# Reshaping a minibinder against serine O-acetyltransferase

The starting design is a 67-residue minibinder with three helices, set against serine O-acetyltransferase from Bacteroidales, possibly just one domain of the enzyme.

Target sequence: MKSLLRPFFWLIYHHLCSKYGIQISSFTKIGSGFYLGHGVGVVINKSAEIGSNVTISQFVTIGSSKGKAATIADNVYIGPSVCLVEDVIIGHDSIVGAGSVVTKNVPPHCMVAGNPAKIIKKYNLVTKNWDKYSD

Starting binder: SPTLRDIARTIDRIISSLEAGDDDAAERYSGRLAAMMFSFMAGDPSQDERREALNLLARLIEWLENN

The binder lies along a largely hydrophobic helical stretch of the target, including F9, Y13, L16 and Y20. Its third helix runs the length of this stretch, while the first two add contacts alongside. Nothing here was measured: all structures and outcomes come from computer prediction.

Each trial alters the template, meaning the best design so far. Substituted residues always belong to the binder.

## E27M and L64Y

E27 only grazes target M1, while L64 rests against K2, L5 and R6. Can the E27M/L64Y variant out-bind the template in the prediction?

No, it falls far short. No reliable pose emerges. Tyrosine may be too bulky for the leucine's place, but the substitutions are not tested separately.

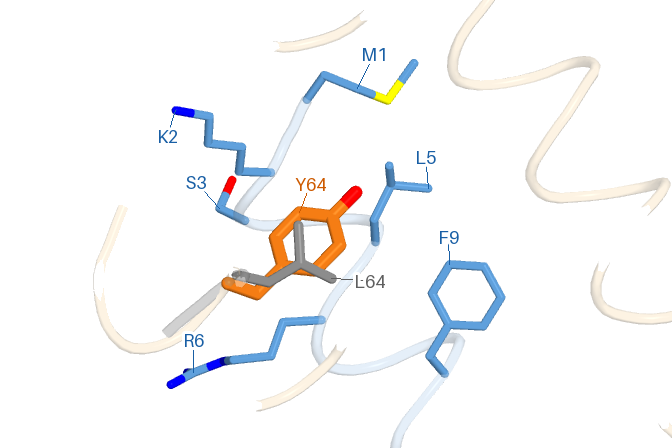
L64Y laid onto the earlier design's pose near target K2, L5 and R6, with the old side chain gray, the new one orange and target residues blue. Throughout, dashed lines are the polar contacts of just the one model drawn; the text goes by what most predictions agree on, which may be fewer bonds.

## A58F

A58, in the third helix, touches only target Y13. In your opinion, does A58F push the predicted affinity up or down?

Up, by a lot. Phenylalanine reaches the target's W10, Y13, I30 and F34, probably filling a hydrophobic pocket that alanine leaves vacant. Elsewhere, binder R50 gains a hydrogen bond to the target's G39 backbone, and binder E52 one to Y35. A58F enters the template.

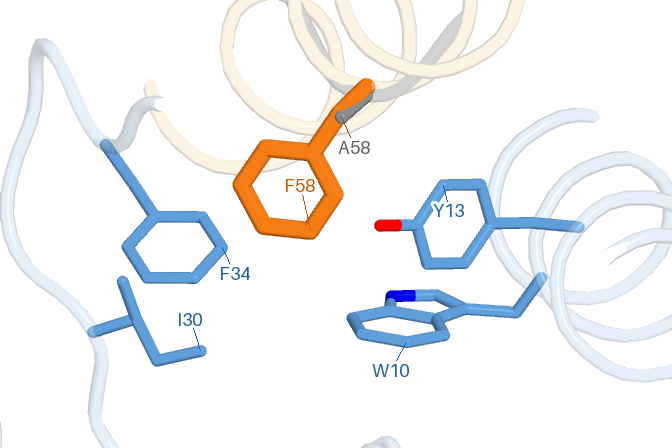
A58F among target W10, Y13, I30 and F34, with the old binder laid onto the new pose.

## E62D

E62 touches target S32 and hydrogen-bonds to the G33 backbone. If the template acquired E62D, which way would predicted binding move?

Downward, most likely. Aspartate still meets S32 but loses the hydrogen bond, and binder R59 lets go of target G33 and F34. The charge is unchanged, so the shorter reach is the likely cost.

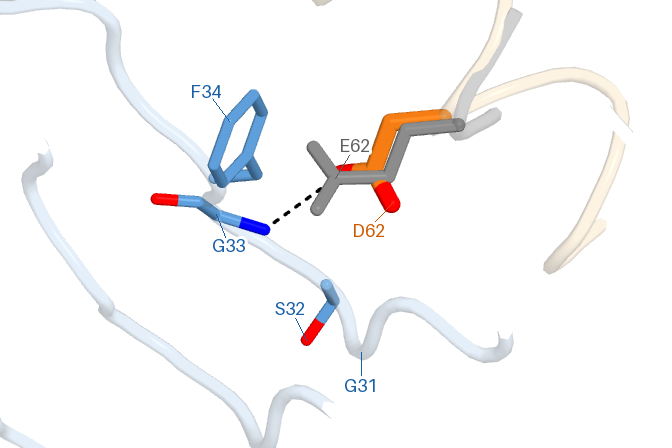
E62D beside target S32, G33 and F34.

## D23A and L60D

D23, in the second helix, touches target M1, and L60, in the third, lies against F9. Can the D23A/L60D variant beat the template's predicted binding?

No, it falls well short, with no dependable placement on the target. A carboxylate buried against an aromatic ring is a plausible cause, though D23A may contribute.

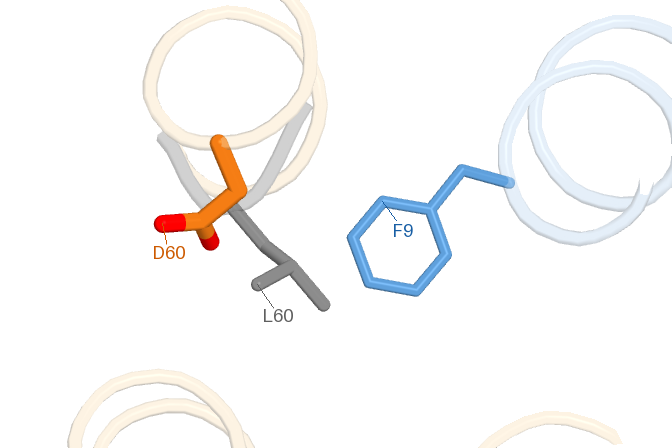
L60D next to target F9.

## L54I and E62D

L54 contacts target Y13 and C17, and E62 bonds to the G33 backbone. Would you expect L54I with E62D to raise or lower the modelled affinity?

Neither, it seems. Isoleucine adds a contact with target Y20, while aspartate again lacks the hydrogen bond. Since E62D alone is unfavorable, L54I may be offsetting it. The template stays unchanged.

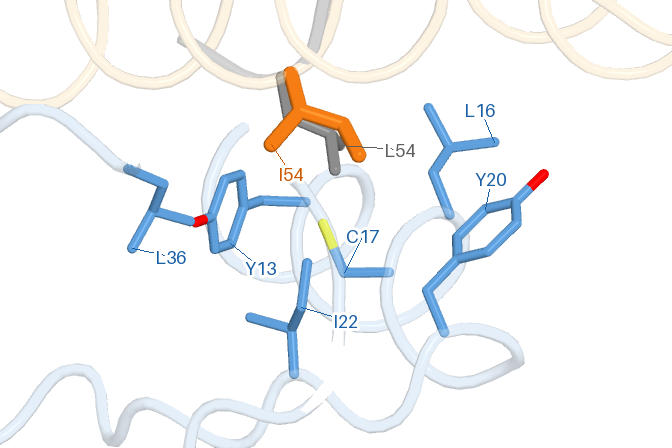
L54I near target Y13, C17 and Y20.

## L18F and E52L

L18, in the first helix, meets target M1, K2 and L5, while E52 hydrogen-bonds to Y35. Suppose the template takes on L18F and E52L: where does predicted binding go?

Sharply downward, most likely. Phenylalanine keeps K2 and L5 but loses M1, and leucine finds no lasting partner. Leucine's inability to hydrogen-bond with Y35 could matter, but this pair cannot apportion the blame.

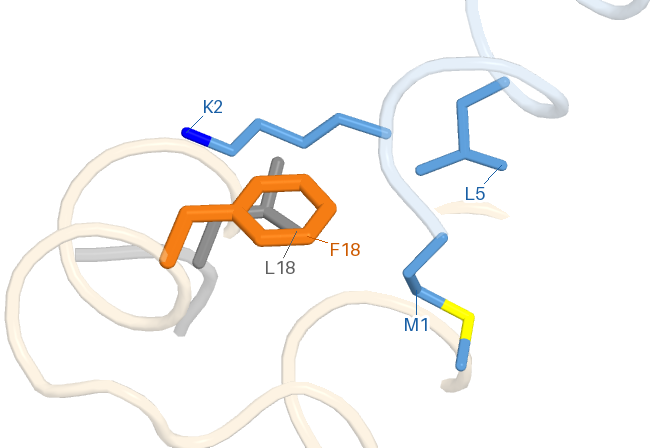
L18F beside target M1, K2 and L5.

## I14W and A34I

I14, in the first helix, touches target F9, and A34, in the second, touches F8. Can the I14W/A34I variant out-bind the template, as modelled?

No, it trails far behind and has no trustworthy pose. Both substitutions add bulk, which may crowd the interface or the binder's own core.

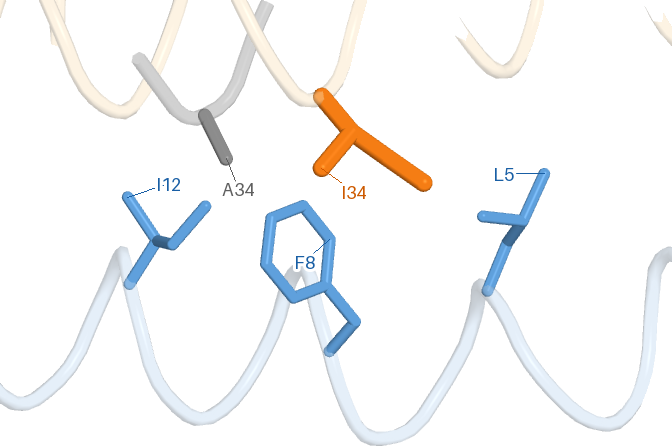
A34I near target L5, F8 and I12.

## P45T and F58A

P45, in a loop, brushes target Y20, while F58 sits among W10, Y13, I30 and F34. What is your view: do P45T and F58A send predicted affinity up or down?

Down, steeply. Threonine makes no persistent contact, alanine retains only Y13, and the hydrogen bonds to target G39 and Y35 disappear. This largely reverses the changes seen with A58F, so the emptied pocket is the likely explanation.

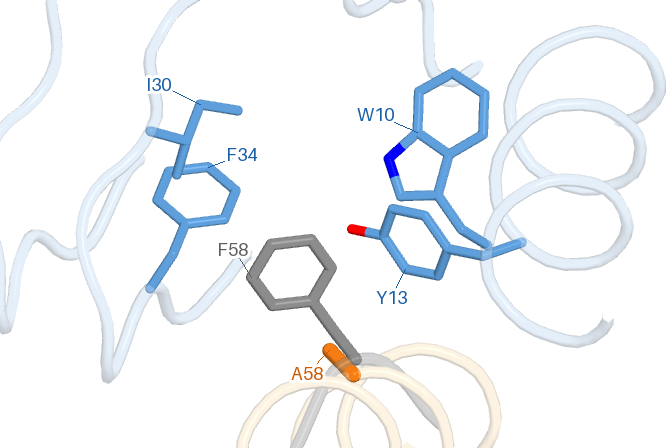
F58A among target W10, Y13, I30 and F34.

## L54H and F58Y

L54 lies against target Y13 and C17, and F58 occupies the neighboring pocket. Were the template to acquire L54H and F58Y, how would computed binding shift?

Far downward, most likely. Histidine trades Y13 and C17 for I22, and tyrosine keeps Y13 and F34 but loses W10 and I30. Both bring polar groups to greasy surfaces, so either could be responsible.

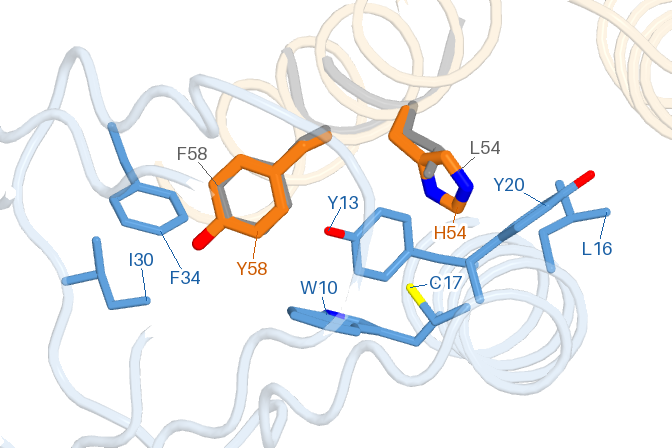
L54H and F58Y near target W10, Y13, C17, I30 and F34.

## P45G and F58E

P45 has only a faint contact with target Y20, whereas F58 nestles against W10, Y13, I30 and F34. Can the P45G/F58E variant surpass the template's predicted binding?

No, it falls short. Glycine has no regular partner. Glutamate hydrogen-bonds to target Y13, S25 and S26 in a shifted pose, leaving W10, I30 and F34 behind. These polar contacts apparently do not repay the lost burial, although glycine may also loosen the loop.

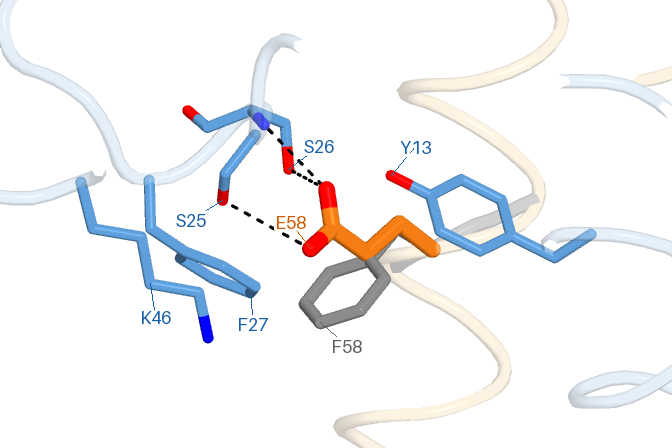
F58E near target Y13, S25, S26 and F27, with the old binder laid onto the new pose.

## R50E

R50, early in the third helix, leans on target Y20 and hydrogen-bonds to the G39 backbone. Do you think R50E moves predicted affinity up or down?

In neither direction, it seems. Glutamate gives up G39 but both touches Y20 and hydrogen-bonds to it. One polar interaction may simply replace another, suggesting that charge matters little here. The template keeps R50.

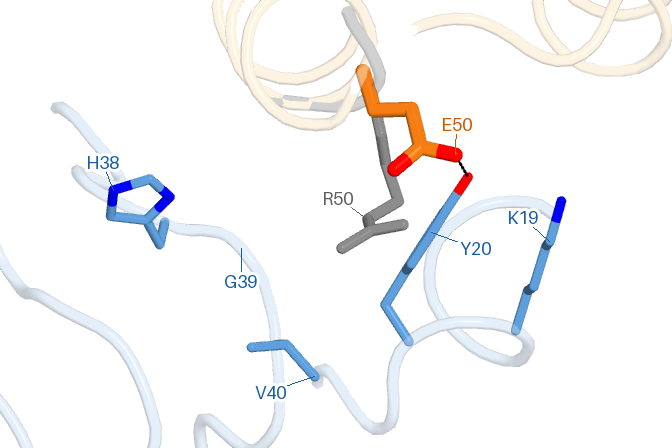
R50E near target Y20 and G39.

## F38R and I61R

F38, in the second helix, covers target I12, H15 and L16, while I61 meets F9, W10 and Y13. If F38R and I61R entered the template, which way would modelled binding head?

Strongly downward, most likely. The prediction settles on no convincing pose. Burying charged arginines against these mostly nonpolar patches is probably costly, though their separate effects are unknown.

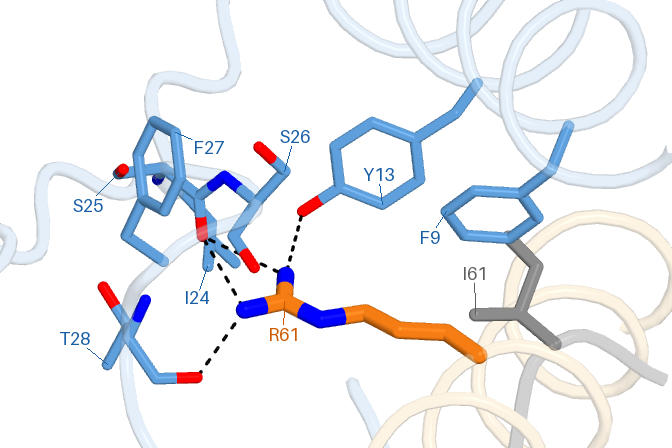
I61R near target F9 and Y13.

## E52Q

E52, in the third helix, hydrogen-bonds to target Y35. Can the E52Q variant out-bind the template in the model?

No, it falls far short. Glutamine holds no stable contact, and binder R59 loses target G33 and F34. A carboxylate probably accepts the tyrosine's hydrogen bond better than an amide does. That fits the earlier E52L variant too, though the contacts hardly explain so large a drop.

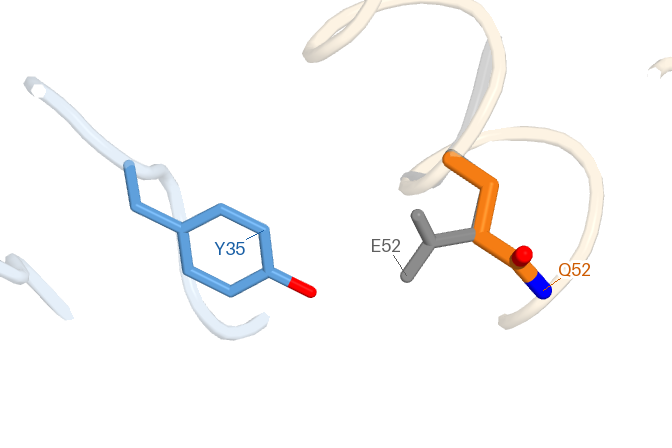
E52Q beside target Y35.

## R51Y and L54I

R51 hydrogen-bonds to target Y35 and the G37 backbone and touches G37 and H38, while L54 contacts Y13 and C17. What is your guess: do R51Y and L54I push computed affinity up or down?

Up. Tyrosine lies against the target's Y20, I22, G39 and V40 and bonds to the Y20 backbone. Isoleucine meets Y13, L16, Y20 and I22, and binder D48 gains a hydrogen bond to target H38. Together the new side chains seem to cover this patch more fully, and both enter the template.

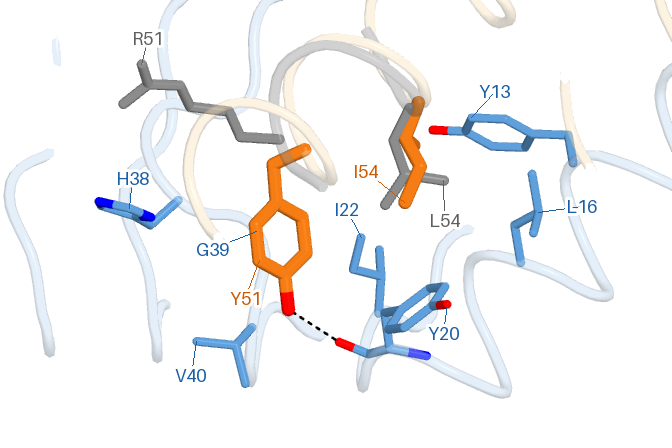
R51Y and L54I among target Y13, L16, Y20, I22, G39 and V40.

## P45T and F58W

P45 now has no consistent target contact, and F58 still meets target W10, Y13, I30 and F34. Imagine the template with P45T and F58W: where does predicted binding move?

Upward, most likely. Threonine also stays clear of the target, and tryptophan keeps the same partners as phenylalanine. The larger ring may fill the pocket better, but the contacts do not settle this, and a loop effect remains possible. Both substitutions are carried forward.

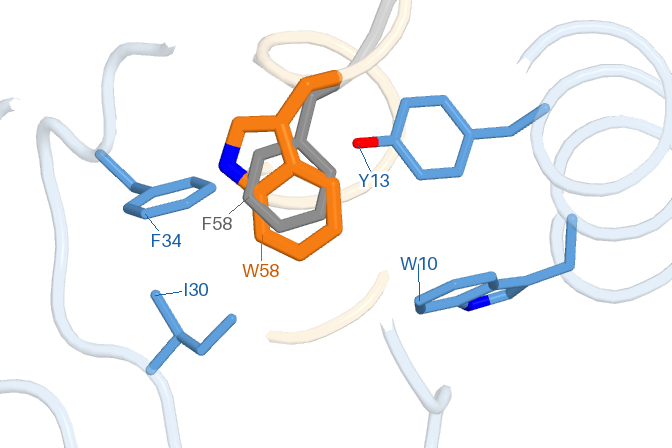
F58W among target W10, Y13, I30 and F34.

## I54A

I54 sits against target Y13, L16, Y20 and I22. Can the I54A variant better the template's predicted binding?

No, it falls far behind. Alanine only skims Y13 and L16, and binder L64 and E65 lose hydrogen bonds to target R6 and W10. Removing the branched side chain probably leaves a gap in the interface.

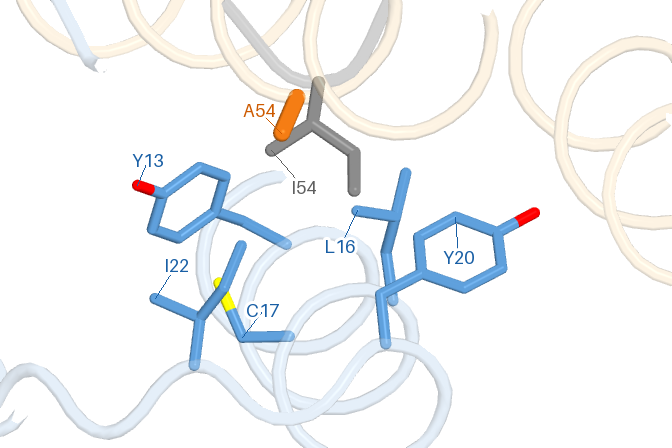
I54A near target Y13, L16, Y20 and I22.

## What this target wants

The best design carries P45T, R51Y, L54I and A58W. It has a confidently modelled interface and is predicted to bind far better than the starting design.

Final binder: SPTLRDIARTIDRIISSLEAGDDDAAERYSGRLAAMMFSFMAGDTSQDERYEAINLLWRLIEWLENN

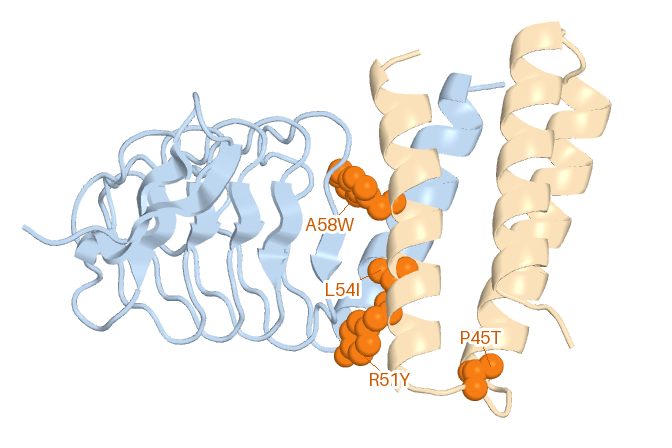
The whole final complex, with the target pale blue, the binder pale orange and side chains that differ from the start as orange spheres.

The predictions favor a third helix with substantial hydrophobic side chains. Binder position 58 does best with tryptophan or phenylalanine against target W10, Y13, I30 and F34. Position 54 suits a branched aliphatic residue, with isoleucine and Y51 together covering the target's Y20 and I22. Binder L57, L60 and I61 surround target F9, supported by the other helices.

Along the edge, the predictions favor glutamate at binder position 52, facing target Y35, and at 62, reaching the G33 backbone. Position 50 accepts either arginine or glutamate.

They disfavor shrinking binder positions 54 or 58 to alanine, neutralizing 52 or shortening 62. On weaker evidence from paired substitutions, they also discourage charge at 38, 58, 60 and 61, polar groups such as H54 and Y58, and extra bulk at 14, 18, 34 and 64.